# Nanobody mutations at the surface of a sulfate transporter STAS domain

The target is the STAS domain of high affinity sulfate transporter 1 from Stylosanthes hamata.

Target sequence: QYPKAAQIPGMLIIRVDSAIYFSNSNYIKERILRWLIDEGAQRTESELPEIQHLITEMSPVPDIDTSGIHAFEELYKTLQKREVQLILANPGPVVIEKLHASKLTELIGEDKIFLTVADAVATY

Starting nanobody, numbered sequentially along the chain: QLQLVESGGGLVQAGGSMRLSCAASGSISKYLMGWHRQAPGKQRELVAAIFRRLQYYDDSVKGRFTISRDNTKNTVYLQMNSLKVEDTAVYYCARFKSLTEDPDYWGQGTQVTVSS

Predicted starting complex, target first:
Amino acid sequence: QYPKAAQIPGMLIIRVDSAIYFSNSNYIKERILRWLIDEGAQRTESELPEIQHLITEMSPVPDIDTSGIHAFEELYKTLQKREVQLILANPGPVVIEKLHASKLTELIGEDKIFLTVADAVATY
Amino acid sequence: QLQLVESGGGLVQAGGSMRLSCAASGSISKYLMGWHRQAPGKQRELVAAIFRRLQYYDDSVKGRFTISRDNTKNTVYLQMNSLKVEDTAVYYCARFKSLTEDPDYWGQGTQVTVSS
Repeated sequence: QYPKAAQIPGMLIIRVDSAIYFSNSNYIKERILRWLIDEGAQRTESELPEIQHLITEMSPVPDIDTSGIHAFEELYKTLQKREVQLILANPGPVVIEKLHASKLTELIGEDKIFLTVADAVATY
Repeated sequence: QLQLVESGGGLVQAGGSMRLSCAASGSISKYLMGWHRQAPGKQRELVAAIFRRLQYYDDSVKGRFTISRDNTKNTVYLQMNSLKVEDTAVYYCARFKSLTEDPDYWGQGTQVTVSS
């Protein structure tokens, strides 16, 4: 997890540190949304720019199933309503293959998937 | 200097519904707002919160309670359906910095009593 003190304007960077399966996919989605609420509110109190990009660092994720894919689709739709872009950084080869097979990459855009967090930050 | 005034509380039978309102003295549209409740002999607990278009609900109220807001009236609402006796509490409107920190501003509270 990134420390709360690391505040890049307009960006929230989070790290997912487990496989994403049926048993935890809804919990992970809800936890990400709670982080977005907390960080967004703190930035408003500090008069910092609104979060426009959510970067999900995925190197610690060894695998994802269809429930995990669905949870990320729901996350994407929720973020879209708030005009927040979902960005995936550093998914491993198993995860990226499953993202492509599920068409999630078509939904969020291939240009929203990056090899590193640094590349994602540099782009936005 | 922000003032929060709750209304809408009262007595209701189990299974019934009730809507709480929280009128704010200033703009609330950009802030994390929500409701805590305090049952007799218990600590205050967060019930629901709203930040822009994102909502949070405690597990005990998911599916039964809905938080909303009307920006033109600077008002936050809590719609409570399928009420249970254990929902009996004083409900406080609040403005927060985060879901885990104590709120900066509280209302006076409104009593909700659910009878069986």

All structures and binding outcomes described here are computed predictions, not measurements.

## CDR2 and the target helix around Gly40

The first variant, Phe51Leu, is predicted to reduce binding. In the starting nanobody, Phe51 of CDR2 lies against the target's helical residues Ile37, Gly40 and Ala41. With leucine, the binder cannot be placed reliably, so its new contacts are unknown. The smaller side chain may cover this shallow patch less well, and Phe51 stays.

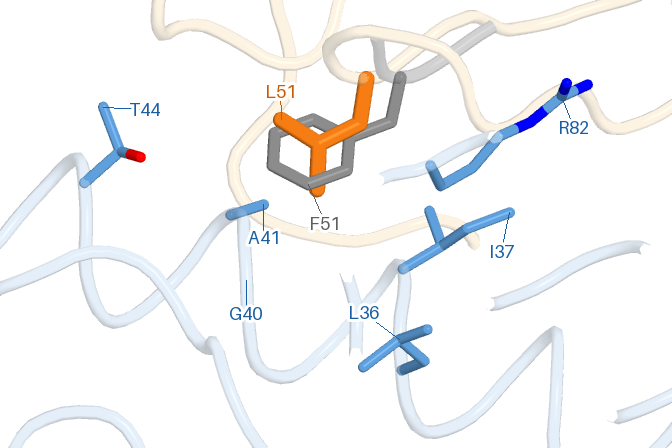
Phe51Leu, with the old side chain in gray, the new one in orange, and target Leu36, Ile37, Gly40, Ala41, Thr44 and Arg82 in blue. Dashes in these pictures mark polar contacts in a single prediction; the text goes by what most predictions agree on, which may be fewer bonds.

Variant Phe51Tyr + Arg53Gly + Ser98Lys is modelled as affinity-enhancing and becomes the best design so far. Tyr51 preserves the ring's packing and adds hydrogen bonds to target Thr44 and the backbone of Gly40. Gly53 gives up a contact with target Arg82, which may relieve repulsion between arginines. In CDR3, Lys98 keeps the serine's contact with target Asp38 and also reaches Gln42. Any of these mutations could account for the gain.

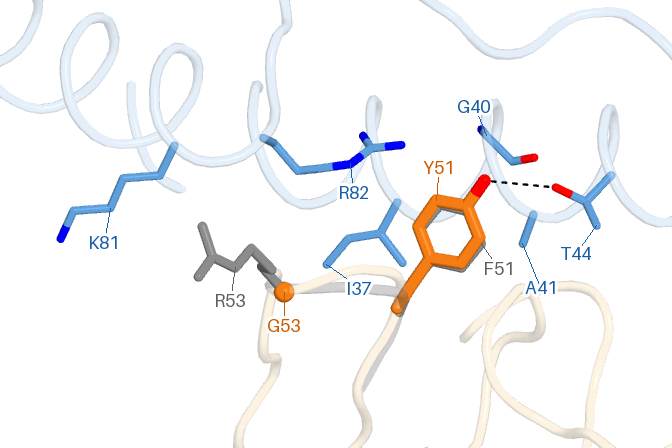
Phe51Tyr + Arg53Gly, with target Ile37, Gly40, Ala41, Thr44, Lys81 and Arg82.

## CDR3 near target Glu45, and the CDR2 turn

Asp104Phe raises predicted affinity by a large margin and is carried forward. The binder's Asp104 places a negative charge near target Glu45, whereas phenylalanine packs against that glutamate. The benefit plausibly comes from removing repulsion, adding contact surface, or both.

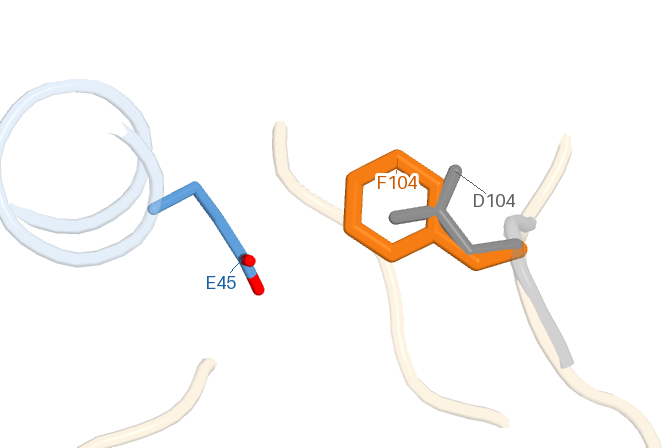
Asp104Phe beside target Glu45.

For Arg52Gly + Gly53Arg + Phe104Asp, the prediction is much weaker binding than for the best design so far. The mutations remove the Arg52 side chain, which forms a salt bridge with target Glu50, and undo the earlier changes at binder positions 53 and 104. No dependable binding geometry emerges. An arginine one position along apparently cannot make up for the combined losses, and the variant is dropped.

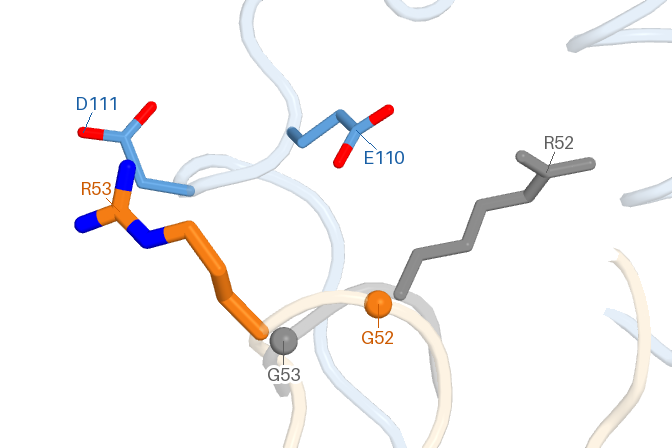
Arg52Gly + Gly53Arg, with the old binder laid onto the new pose and target Glu110 and Asp111 drawn.

Variant Phe96Ser is computed to be slightly affinity-enhancing and is retained. Phenylalanine and serine at this CDR3 position each only graze target Glu45, so the contacts do not explain the gain.

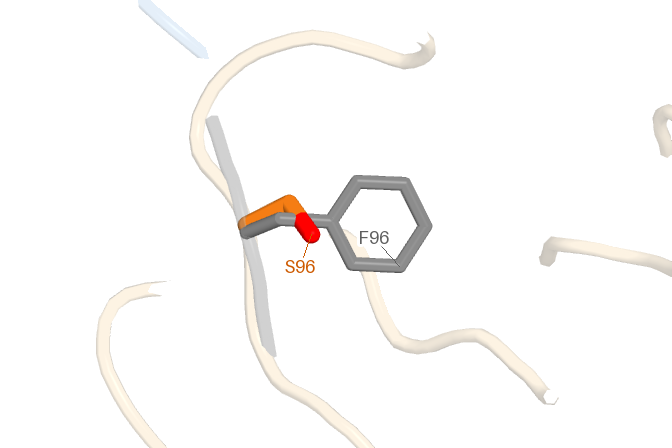
Phe96Ser, with no target residue close enough to be drawn.

## The loops along target Arg34 to Glu50

Tyr51His + Gln55Thr + Phe104Asp lowers predicted affinity and is not kept. His51 still contacts target Gly40 and Ala41 and hydrogen-bonds to Thr44, but loses the packing on Ile37 and the bond to the Gly40 backbone. Binder position 55 remains marginal to the interface, while Asp104 again brings like charge near target Glu45. Elsewhere, the binder's Lys30 gains a backbone hydrogen bond to target Thr44, and its Arg52 loses one to target Arg82. Positions 51 and 104 are both plausible sources of the decline.

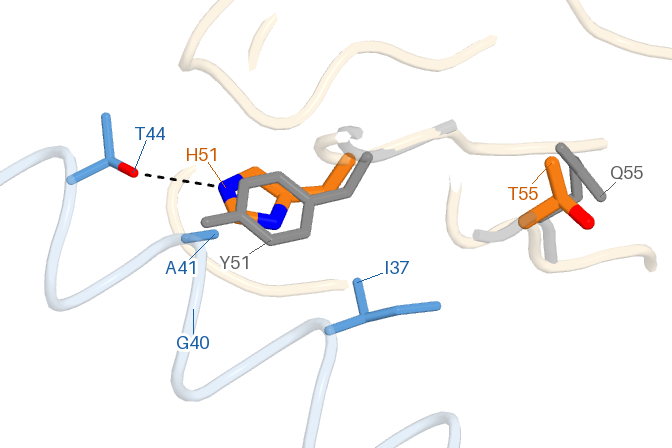
Tyr51His + Gln55Thr, with target Ile37, Gly40, Ala41 and Thr44.

Lys30Gln + Tyr51Ile + Leu99Tyr is predicted to reduce binding sharply and is discarded. In the best design so far, Lys30 rests on target Thr44, Tyr51 covers the Gly40 patch, and Leu99 sits against target Arg34, Ile37 and Asp38, with a backbone hydrogen bond to Asp38. The variant's placement is too uncertain to assign contacts. Losing the ring at 51 or crowding the helix at 99 could contribute, but neither is tested separately here.

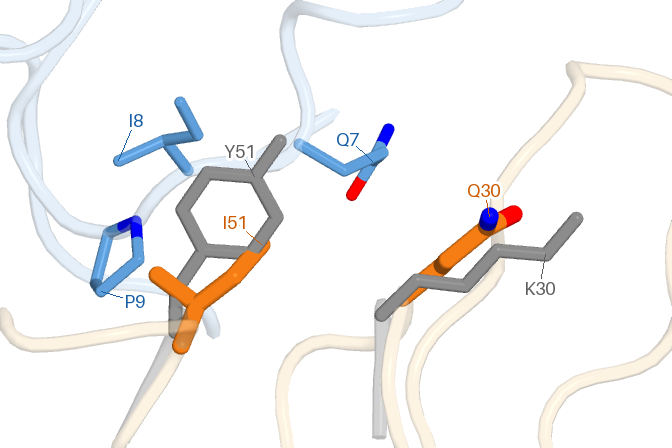
Tyr51Ile + Lys30Gln, with the old binder superimposed on the new pose and target Gln7, Ile8 and Pro9 drawn.

Variant Tyr51Leu is modelled as affinity-lowering, so Tyr51 stays. Leucine still touches target Ile37, Gly40 and Ala41 and gains a backbone hydrogen bond to Arg82, but the tyrosine's bonds to Gly40 and Thr44 disappear. The binder's neighboring Arg52 also loses its packing on target Glu50 and its backbone bond to Arg82. Leucine has now fallen short of both phenylalanine and tyrosine, suggesting that hydrophobic character alone is insufficient here.

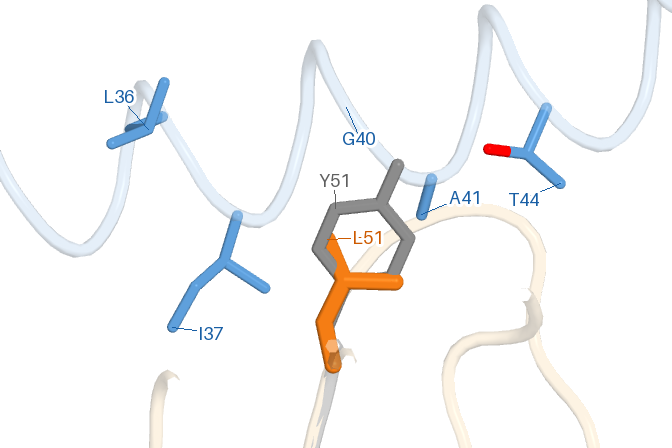
Tyr51Leu, with target Leu36, Ile37, Gly40, Ala41 and Thr44.

Arg52Gln + Arg95His + Leu99Asp lowers expected affinity greatly and is rejected. It removes the binder arginines that form salt bridges with target Glu50 and Glu45, respectively, and puts a carboxylate where Leu99 meets target Ile37 and Asp38. No reliable complex is obtained. A poorer charge match to these acidic target residues is a reasonable inference, although each mutation's share is unknown.

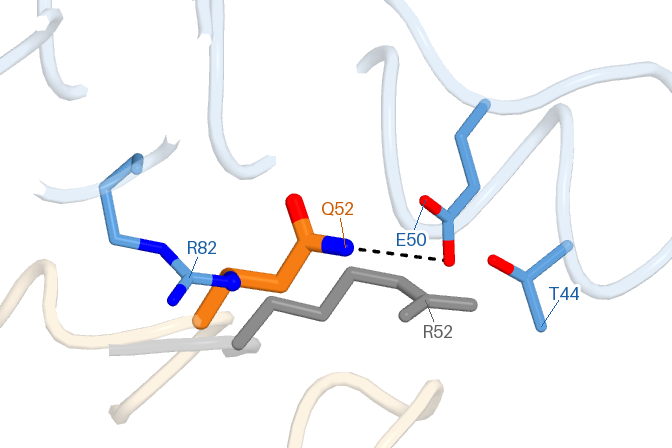
Arg52Gln, with target Thr44, Glu50 and Arg82.

## The CDR2 edge near target Arg82

Gly53Trp is predicted to leave binding about the same, and Gly53 is kept. Glycine only brushes target Arg82, whereas tryptophan lies against Thr78, Leu79 and Arg82. The binder's Leu54 also gains contact with target Leu33, but its Arg52 loses the backbone hydrogen bond to target Arg82. The position evidently has room for bulk, yet the added contact brings no net benefit.

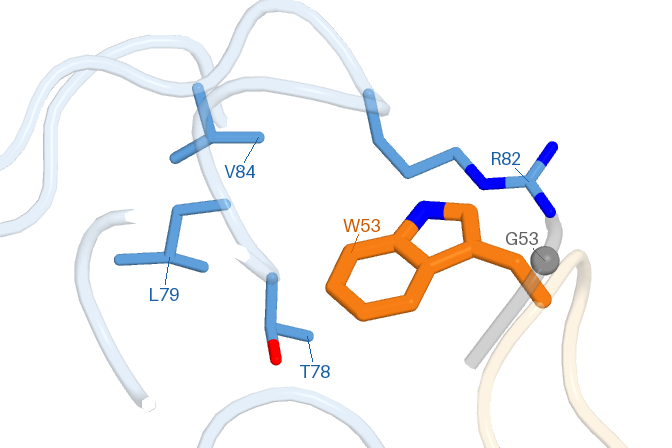
Gly53Trp, with target Thr78, Leu79, Arg82 and Val84.

## CDR2 and CDR3 along target Ile37 to Glu45

Variant Tyr51Phe + Lys98Gly + Phe104Asp is computed to be roughly affinity-preserving and is not adopted. Phe51 keeps the ring's packing without the tyrosine's hydrogen bonds. Gly98 trades packing on target Asp38 and Gln42 for faint contact with Asp38 and Ala41, and Asp104 again sits near target Glu45. The contacts do not explain why these losses are tolerated. Any penalty for Asp104 seems to depend on the surrounding sequence.

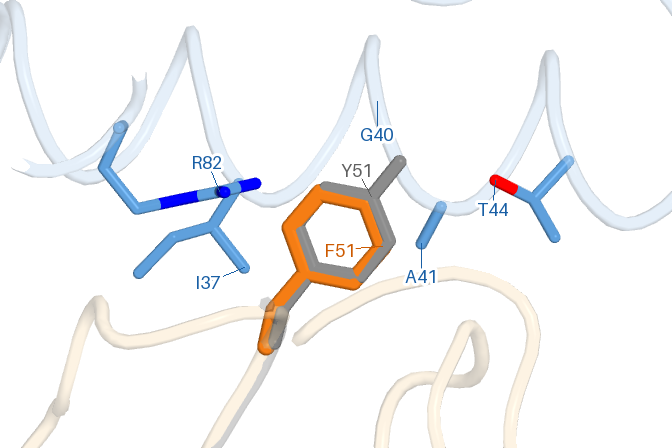
Tyr51Phe, with target Ile37, Gly40, Ala41, Thr44 and Arg82.

Gln55Thr + Lys97Arg + Phe104Asp probably lowers predicted affinity and is set aside. Thr55, like glutamine, scarcely reaches target Ile37. Arg97 keeps the lysine's contact with target Glu45 but loses Gln42, and Asp104 replaces packing on Glu45 with like charge. The binder's Lys30 gains a salt bridge to target Glu50 and a backbone hydrogen bond to Thr44, while its Arg52 loses the backbone bond to target Arg82. The gains may not quite offset the losses.

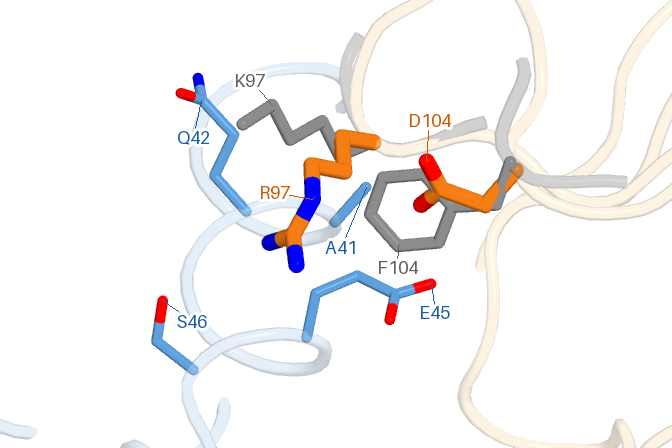
Lys97Arg + Phe104Asp, with target Ala41, Gln42, Glu45 and Ser46.

## The loops facing target Arg34, Thr44 and Arg82

Tyr56Asp + Thr100Tyr + Phe104Leu is predicted to enhance binding slightly and becomes the best design so far. Asp56 in CDR2 maintains the tyrosine's contact with target Arg34 and adds a salt bridge to it. Tyr100 just reaches the same arginine, where threonine makes no consistent contact. Leu104 packs against target Glu45 as phenylalanine does, suggesting that a ring is unnecessary there. The salt bridge is a plausible source of the gain, but its effect is not isolated.

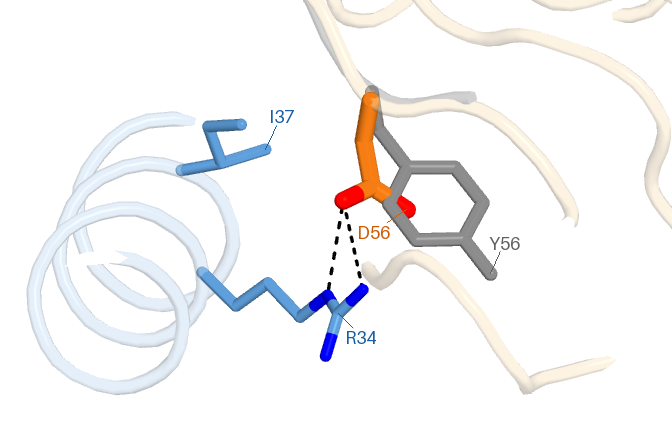
Tyr56Asp, with target Arg34 and Ile37.

Variant Tyr31His + Tyr51Glu is modelled as affinity-enhancing, and both mutations are carried forward. His31 in CDR1 stays against target Thr44 and exchanges packing on Glu45 for a hydrogen bond. Glu51 keeps contact with target Ile37, gives up the tyrosine's interactions with Gly40, Ala41 and Thr44, and forms a salt bridge with Arg82. The binder's Lys30 gains a salt bridge to target Glu50 and a backbone hydrogen bond to Thr44, while its Lys97 loses a backbone bond to target Gln42. Charge pairing thus appears to offer position 51 an alternative to aromatic packing.

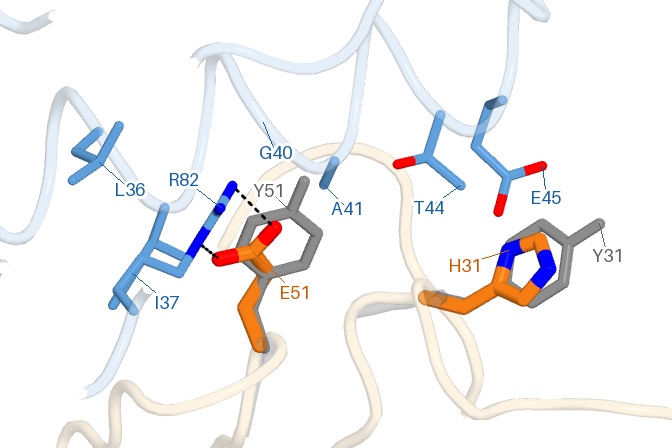
Tyr51Glu + Tyr31His, with target Leu36, Ile37, Gly40, Ala41, Thr44, Glu45 and Arg82.

Glu51Phe + Asp56Trp lowers predicted affinity by a large margin, so both acidic residues stay. Phe51 covers the Gly40 patch again and Trp56 lies against target Arg34, but the salt bridges to Arg82 and Arg34 are gone. Bridges from binder Lys30 to target Glu50 and from framework Lys62 to target Glu30 also disappear. In this setting, aromatic packing seems a poor substitute for paired charges.

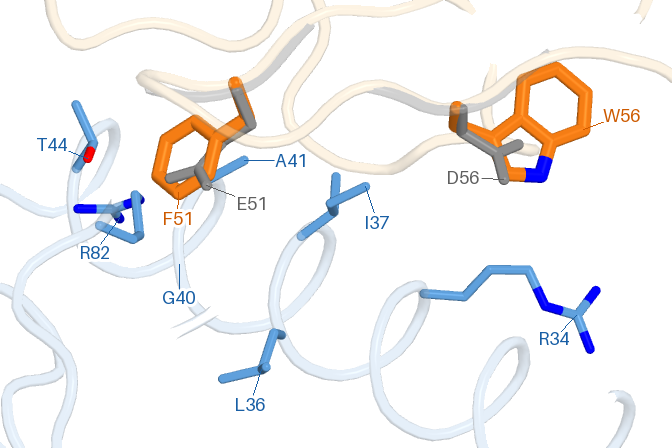
Glu51Phe + Asp56Trp, with target Arg34, Leu36, Ile37, Gly40, Ala41, Thr44 and Arg82.

For His31Tyr + Lys98Ser, the prediction is essentially unchanged binding, and the best design so far stands. Tyr31 packs against target Glu45 instead of hydrogen-bonding to it, while Ser98 makes the opposite exchange at target Asp38. Among other shifts, binder Lys30 loses its bridge to target Glu50 and binder Lys97 regains its backbone bond to target Gln42. The starting residues therefore appear acceptable at 31 and 98, at least together.

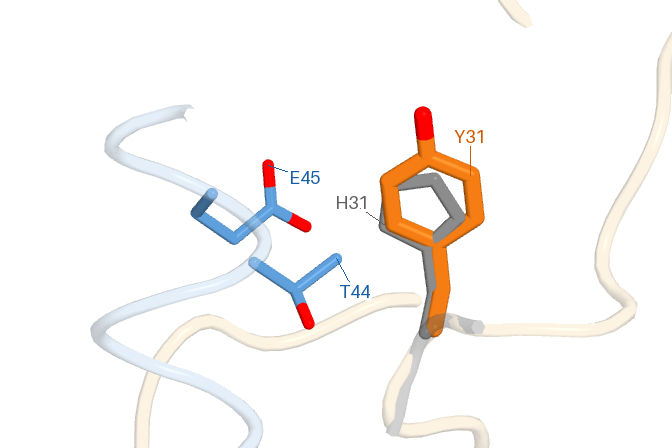
His31Tyr, with target Thr44 and Glu45.

Variant His31Tyr + Glu51Leu is computed to be affinity-lowering and is not kept. Tyr31 again trades a hydrogen bond for packing, and Leu51 touches target Ile37 and Gly40 but cannot form a salt bridge with Arg82. Target Glu50 also loses its bridge to binder Lys30 and its packing with binder Arg52. Because His31Tyr is tolerated in the preceding variant, the loss of Glu51 is the likelier cause.

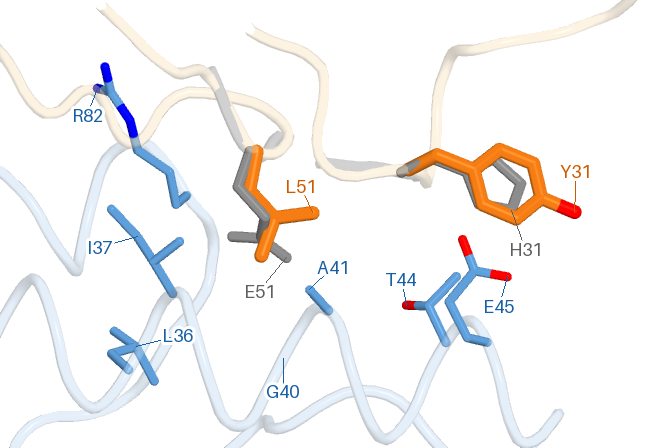
Glu51Leu + His31Tyr, with target Leu36, Ile37, Gly40, Ala41, Thr44, Glu45 and Arg82.

## The whole interface

The best design overall carries Tyr31His + Phe51Glu + Arg53Gly + Tyr56Asp + Phe96Ser + Ser98Lys + Thr100Tyr + Asp104Leu. Its predicted binding is far better than that of the starting nanobody, and its interface is modelled with confidence.

Final sequence: QLQLVESGGGLVQAGGSMRLSCAASGSISKHLMGWHRQAPGKQRELVAAIERGLQDYDDSVKGRFTISRDNTKNTVYLQMNSLKVEDTAVYYCARSKKLYEDPLYWGQGTQVTVSS

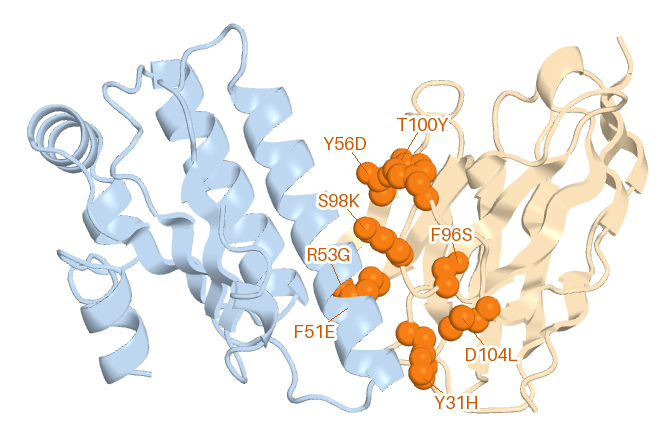
The whole final complex, with the target in pale blue, the binder in pale orange, and side chains that differ from the start as orange spheres.

The predictions favor a binder that surrounds a small hydrophobic center with complementary charges. Binder Leu32, Leu54 and Leu99 gather around target Ile37. Acidic side chains at binder positions 51 and 56 pair with target Arg82 and Arg34, respectively. On the basic side, binder Lys30 and Arg52 pair with target Glu50, Arg95 with target Glu45, and Lys62 with target Glu30, although none of these pairings is tested alone.

At binder position 104, the predictions favor a hydrophobic residue, phenylalanine or leucine, against target Glu45. They are more permissive at 53, which accepts glycine or tryptophan, and at 31 and 98, where tyrosine and serine together do about as well as histidine and lysine.

The predictions disfavor leucine at 51, replacing the acidic residues at 51 and 56 together with aromatics, and the tested combinations that remove Arg52 or Leu99. In most of the sequences examined, they also disfavor aspartate at binder position 104, beside the target's Glu45.